# Fitting a nanobody to a haloarchaeal response regulator

A protein surface that mixes greasy and charged side chains poses a double problem. A binder has to cover the hydrocarbon without stranding nearby charges, which give up water when buried. Here the surface belongs to a response regulator from an unclassified Halobacteriales organism, and the binder is a nanobody.

Target sequence, possibly a single domain: MASTDQTRVLLADDQAEIRLMLEAKFRQEGYEITAVEDGRECLDVLTDENTELPDLVILDVMMPRVDGFRALREIRETHELSIPVVMLTSRDQEEDTVRALDAGVTEYVTKPFSPRELIARLDRHL

Starting nanobody: QVQLVESGGGLVQAGGSLRLSCAASGRTSSIDLIGWFRQAPGKERDIVAAILIDIDGTYYADSVKGRFTISRDNAKNTVYLQMNSLKPEDTAVYYCNAVWIDDETGLISRSWGQGTQVTVSS

Co-folded model of the target and the binder:
Amino acid sequence: MASTDQTRVLLADDQAEIRLMLEAKFRQEGYEITAVEDGRECLDVLTDENTELPDLVILDVMMPRVDGFRALREIRETHELSIPVVMLTSRDQEEDTVRALDAGVTEYVTKPFSPRELIARLDRHL
Amino acid sequence: QVQLVESGGGLVQAGGSLRLSCAASGRTSSIDLIGWFRQAPGKERDIVAAILIDIDGTYYADSVKGRFTISRDNAKNTVYLQMNSLKPEDTAVYYCNAVWIDDETGLISRSWGQGTQVTVSS
Repeated sequence: MASTDQTRVLLADDQAEIRLMLEAKFRQEGYEITAVEDGRECLDVLTDENTELPDLVILDVMMPRVDGFRALREIRETHELSIPVVMLTSRDQEEDTVRALDAGVTEYVTKPFSPRELIARLDRHL
Repeated sequence: QVQLVESGGGLVQAGGSLRLSCAASGRTSSIDLIGWFRQAPGKERDIVAAILIDIDGTYYADSVKGRFTISRDNAKNTVYLQMNSLKPEDTAVYYCNAVWIDDETGLISRSWGQGTQVTVSS
């Protein structure tokens, strides 16, 4: 795909049907999106010298192996990246909100969510 | 508000073929994605193939590319998974999945079928 002024988004979510659907919706809205299935792959993309950094990261909280909180902490602390990070979370845990704020999340979006609303929230950080 | 019923599973020898069907009912005109997943004993449920309805796009997991084909019947609300050159490692419960965006709330919704067993003997 040719380089443009498209906003680049990195999505990490372990639910393949959600990844595929969001990829399609984001592309319809003009975003350049890369979707990965866990926090390890997310970190691999962010640290790969051969890829351009995304303008924004969307990070699911609940993922196997490397979860969203660990990924966020590595993004902010280990790799010292200031890229906006939006986390997708369940609504049932206040502790998750505090952890995300302490770790430097940009915005916190609860599930279930609207793809249109998510895109609108992302635009505020770009 | 979308219901899915899988059928077509069974026992087959390695190298054989099966065709799975997923019949969708309810508010099927709003479906954005229909896919097939599988879960082997002791493993997580993994995507196999999917159709993205709006763009008529298809997705296949690397492990099934060239052997499996996902398709849909224009006259029916039915999605098929044609499985050729079956291997013992394809043994699993196969699930149909649908994803849609609710017209009123805009929220992502999804539905799963109850699954159909595929067993591939060596």

Every structure here is computed, and every change in binding is a model's judgment of the interface rather than a measurement. Residues are numbered sequentially along each chain, without an antibody numbering scheme.

The site has two parts: a target helix carrying Glu17, Leu20, Met21 and Lys25, and a neighboring stretch from Pro112 to Arg116. The nanobody's CDR1 and CDR2 loops face the helix, while CDR3 reaches both parts. Each round makes two swaps in the working design, the best so far, and is compared with it.

## Round 1

Tyr59 to Trp in CDR2 and Leu107 to Gly in CDR3 are together predicted to impair binding. Trp still rests on target Leu20, as Tyr did. Leu107, however, lay across target Pro112, Phe113 and Ser114, and glycine only grazes the first two. That lost cover is the likelier cause, and neither swap is kept.

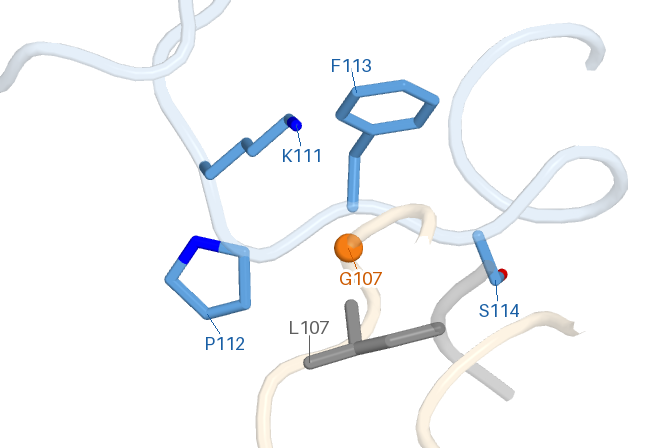
Leu107 to Gly near target Pro112, Phe113 and Ser114, with the old side chain gray, the new residue orange and the target blue. Here and below, any dashes link polar atoms that lie close in one sampled model; only those that persist from model to model count as bonds in the text.

## Round 2

With Leu107 to Ile and Ile108 to Asp, both in CDR3, computed binding goes down sharply. Ile108 nestled against target Met21, Phe113 and Pro115 and formed a backbone-to-backbone hydrogen bond with Phe113. Asp holds none of this, and Ile107 is displaced toward target Ile18 and Leu22. A charge on this oily patch probably dislodges the loop. The pair is dropped.

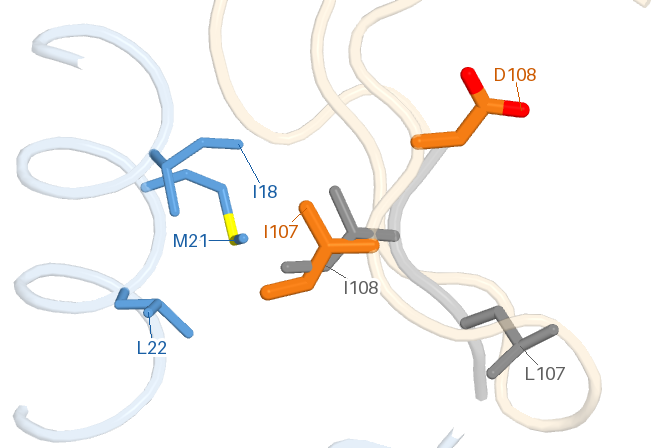
Leu107 to Ile and Ile108 to Asp near target Ile18, Met21 and Leu22, with the old binder laid onto the new pose.

## Round 3

Val99 to Tyr and Ile101 to Thr, in CDR3, leave predicted affinity about level. Tyr keeps valine's contacts with target Glu17 and Met21, hydrogen-bonds to Glu17 and reaches Ile18. Thr gives up target Pro115 and hardly meets Lys25. Gain and loss may cancel, and the working design stands.

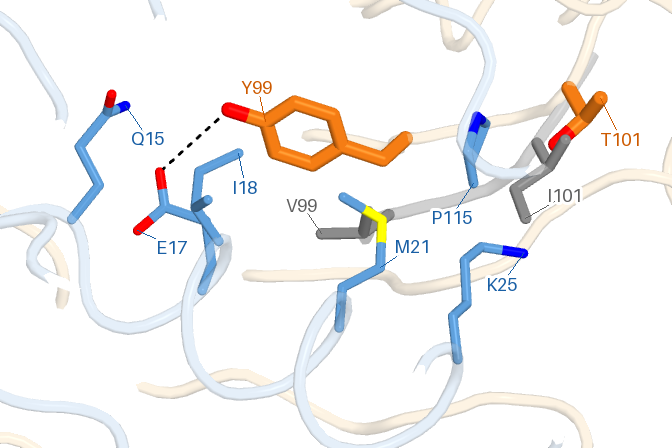
Val99 to Tyr and Ile101 to Thr among target Glu17, Ile18, Met21, Lys25 and Pro115.

## Round 4

A variant with Leu33 to Tyr in CDR1 and Leu107 to Thr underperforms in silico. Tyr adds target Glu17 to the existing Leu20 contact. The shorter, more polar Thr holds target Pro112 and Phe113 but loses Ser114, which may explain the decline. Both leucines stay.

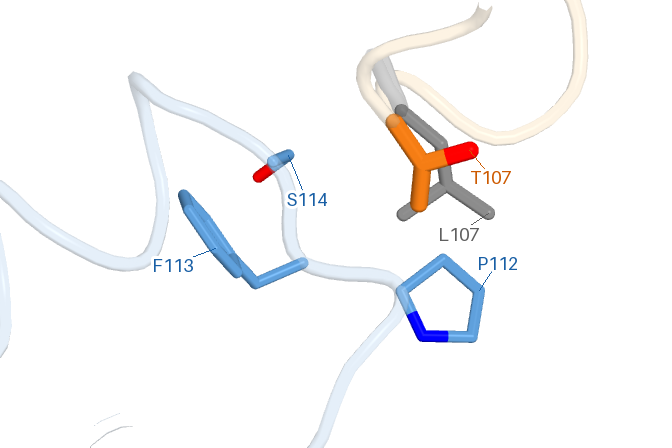
Leu107 to Thr beside target Pro112, Phe113 and Ser114.

## Round 5

When Gly106 to Asp joins Ile108 to Val in CDR3, predicted affinity increases. Glycine offered only a backbone hydrogen bond to target Ser114. Asp retains it, adds a side-chain hydrogen bond and packing there, and forms a salt bridge with target Arg116. Val preserves isoleucine's contacts. Asp looks like the contributor, though it is not tested alone, and both swaps enter the working design.

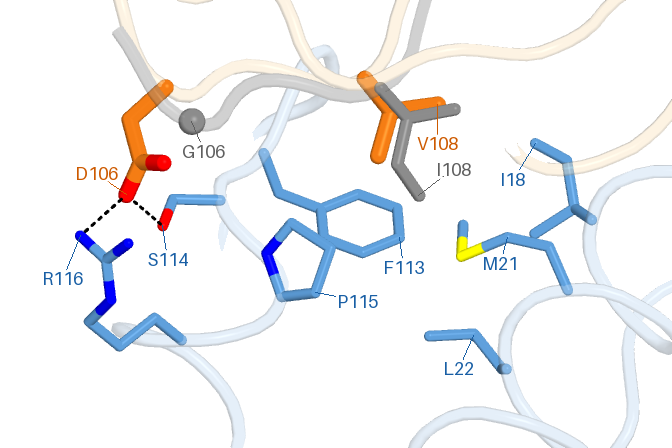
Gly106 to Asp and Ile108 to Val against target Met21, Phe113, Ser114, Pro115 and Arg116.

## Round 6

Computed binding goes down with Asp54 to His in CDR2 and Leu107 to Gln. Asp54 formed a salt bridge with target Lys25, whereas His finds no lasting partner. Gln hydrogen-bonds to the backbone of target Pro112 but lets go of Ser114. Either loss could matter, and neither swap is retained.

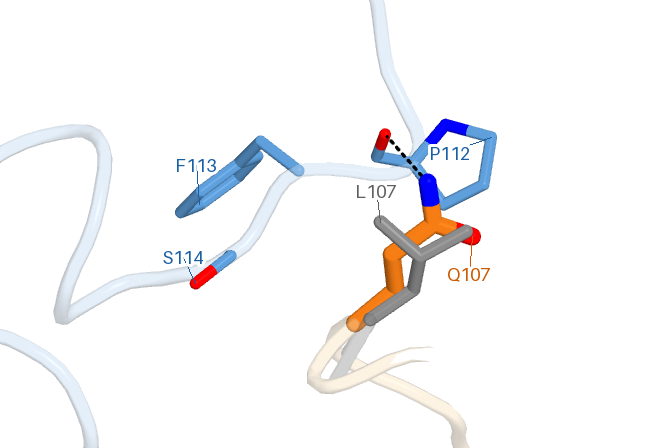
Leu107 to Gln next to target Pro112, Phe113 and Ser114.

## Round 7

Asp32 to Glu in CDR1, paired with Arg110 to Glu in CDR3, outperforms the working design in silico. The longer Glu32 keeps the salt bridge to target Lys25 and also leans against that lysine. Glu110 gains a hydrogen bond to target Gln15, but trades arginine's salt bridge with target Glu17 for a like charge nearby. That should be unfavorable, so the contacts explain the result only partly. Both swaps carry forward.

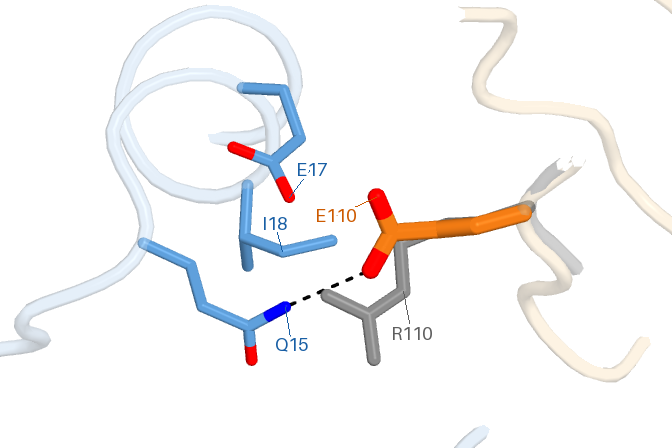
Arg110 to Glu near target Gln15, Glu17 and Ile18.

## Round 8

Ile55 to Thr in CDR2 and Val108 to Phe make little difference to computed binding. Thr loses isoleucine's contact with target Gln28. Phe keeps the backbone bond to target Phe113 and spreads onto Ile18, Lys111 and Pro112, while leaving Pro115. Position 108 appears to have room for a larger hydrophobe, but the working design is unchanged.

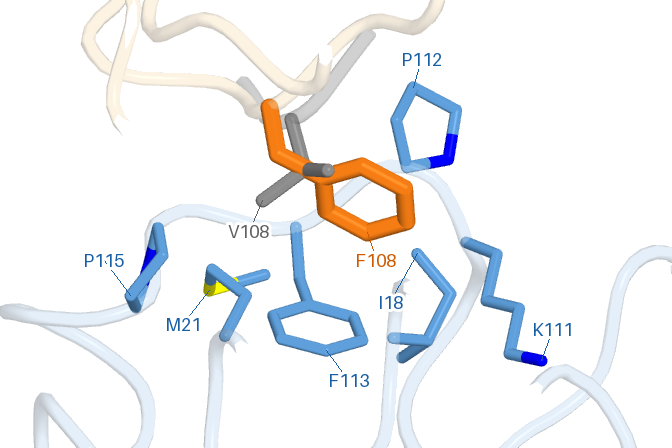
Val108 to Phe amid target Ile18, Met21, Lys111, Pro112, Phe113 and Pro115.

## Round 9

Predicted affinity holds roughly steady with Ile55 to Lys and Tyr59 to Gln. Lys only brushes target Gln28, while Gln59 takes over tyrosine's place on target Leu20. The bridge from binder Asp54 to target Lys25 also disappears, suggesting that it is dispensable here. Neither swap is adopted.

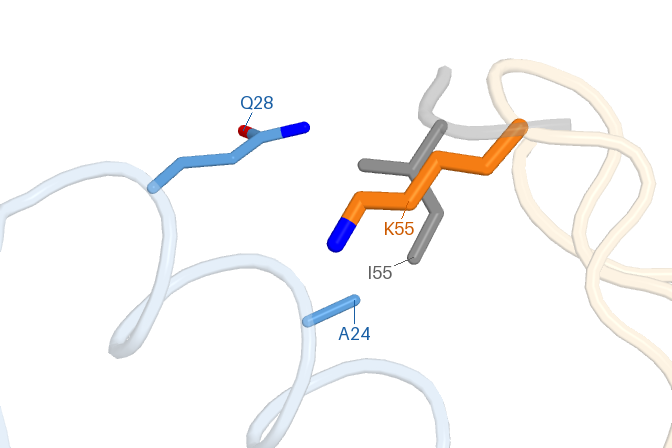
Ile55 to Lys near target Ala24 and Gln28.

## Round 10

Leu33 to Thr with Tyr59 to Asn is predicted to impair binding. Leu33 by now touches target Glu17 and Leu20, whereas Thr meets Met21 instead. Asn still contacts Leu20. Shrinking both side chains may leave that leucine poorly covered, and the variant is set aside.

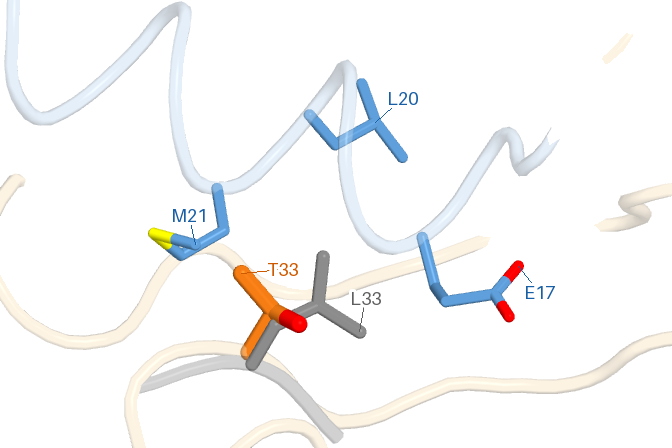
Leu33 to Thr beside target Glu17, Leu20 and Met21.

## Round 11

After Asn97 to Gly and Val99 to Ala in CDR3, predicted affinity decreases. Asn97 had only a faint contact with target Glu17 to lose. Val99 sat against target Glu17 and Met21, while Ala scarcely reaches Glu17 and misses Met21. The missing bulk is the more plausible cause, and both swaps are discarded.

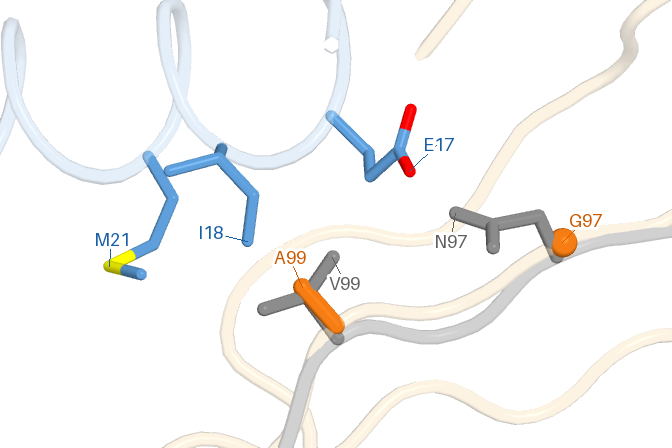
Asn97 to Gly and Val99 to Ala near target Glu17, Ile18 and Met21.

## Round 12

The combination of Leu33 to Ala and Asp54 to Thr underperforms by a wide margin in silico. Ala loses target Leu20, and Thr loses the bridge to target Lys25. Binder Tyr59 also leaves Leu20 for target Ala16 and Glu37, while binder Ile55 leaves Gln28. The helix-facing loops seem to slip when both supports go. The working design stays.

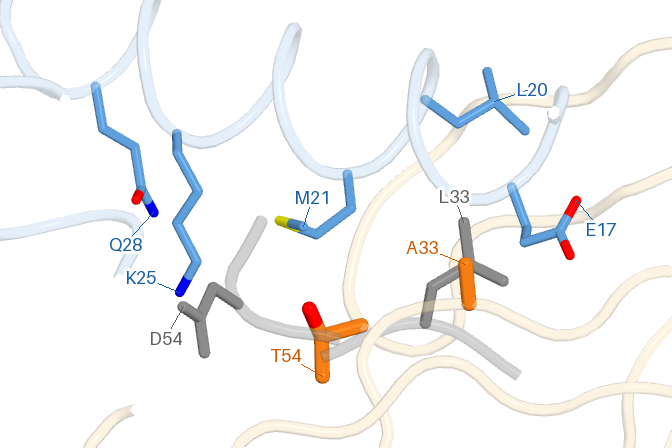
Leu33 to Ala and Asp54 to Thr along target Glu17, Leu20, Met21, Lys25 and Gln28.

## Round 13

Asp106 to Gly and Glu110 to Ser send computed binding down. Glycine again has only its backbone bond to target Ser114. Ser loses the hydrogen bond to target Gln15, and removing the like charge beside Glu17 does not make up for the pair's losses. This supports a role for at least one of the two acids, and both remain.

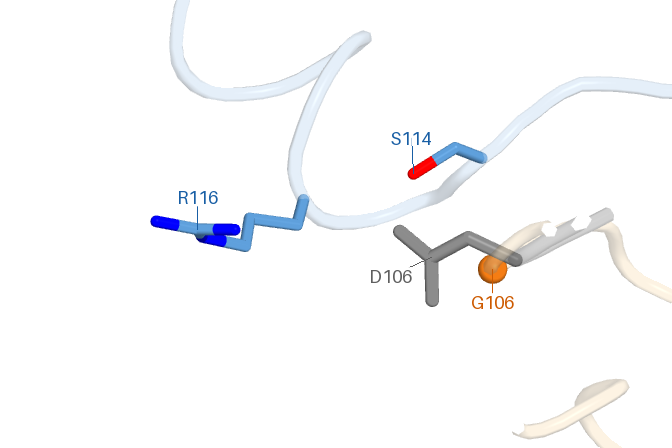
Asp106 to Gly near target Ser114 and Arg116.

## Round 14

With Leu33 to Asn and Ile55 to Arg, predicted affinity is essentially unchanged. Asn exchanges leucine's packing for a hydrogen bond to the backbone of target Glu17, and Arg settles on target Ala24 instead of Gln28. Position 33 evidently need not be hydrophobic, perhaps because these new contacts compensate. The swaps are not carried forward.

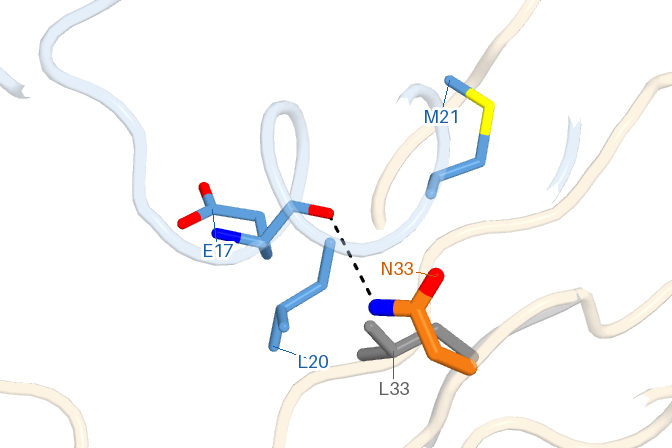
Leu33 to Asn by target Glu17, Leu20 and Met21.

## Round 15

Tyr59 to Asp and Leu107 to Asp are predicted to impair binding severely. Asp59 almost loses target Leu20, and Asp107 retains only target Pro112. Each puts a short, charged side chain against a largely nonpolar surface, where shedding water is probably costly. Both are dropped.

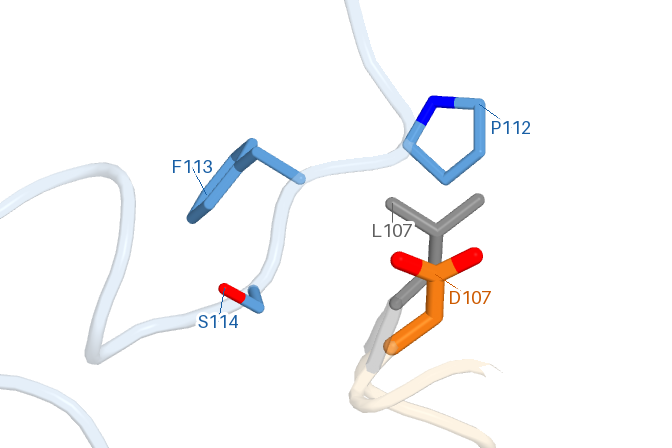
Leu107 to Asp at target Pro112, Phe113 and Ser114.

## Round 16

Asp54 to Glu and Gly57 to Ser, both in CDR2, perform about the same as the working design in silico. Glu preserves the bridge to target Lys25 and adds a hydrogen bond and packing with Gln28. Position 57 has no persistent target contact either way. The extra contacts bring no clear benefit, so the working design stands.

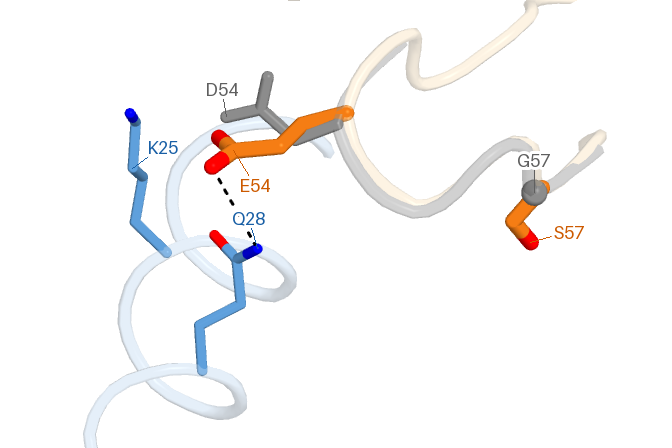
Asp54 to Glu and Gly57 to Ser, with target Lys25 and Gln28.

## What this target wants

The best design is the one from round 7, carrying Asp32 to Glu, Gly106 to Asp, Ile108 to Val and Arg110 to Glu. It far outperforms the start in silico, with a confidently predicted interface.

Final nanobody: QVQLVESGGGLVQAGGSLRLSCAASGRTSSIELIGWFRQAPGKERDIVAAILIDIDGTYYADSVKGRFTISRDNAKNTVYLQMNSLKPEDTAVYYCNAVWIDDETDLVSESWGQGTQVTVSS

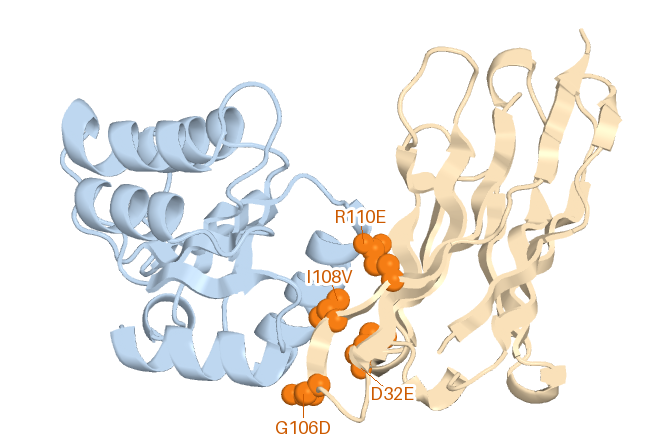
The final complex, with the target pale blue, the binder pale orange and side chains that differ from the start as orange spheres.

Because swaps come in pairs, the lesson for any one position is an inference. The predictions favor a hydrophobic CDR3 center: Leu107 across target Pro112 to Ser114, a nonpolar residue at 108 with its backbone bonded to target Phe113, and at least valine's bulk at 99 against target Met21. Every variant replacing Leu107 underperforms in silico.

Around that center, they favor acidic binder residues with polar partners: Glu32 with target Lys25, Asp106 with Ser114, and Glu110 with Gln15. The Arg116 bridge is absent from the final model, so Ser114 looks like the steadier partner for Asp106. Asp or Glu suits binder position 54, although its bridge can lapse without a predicted penalty.

Binder position 55 is permissive, while 33 and 59 accept some polar residues, Asn and Gln respectively. The predictions argue against stripping support from 33 and 54 together, and against placing Asp at 59, 107 or 108, where the target presents a greasy surface.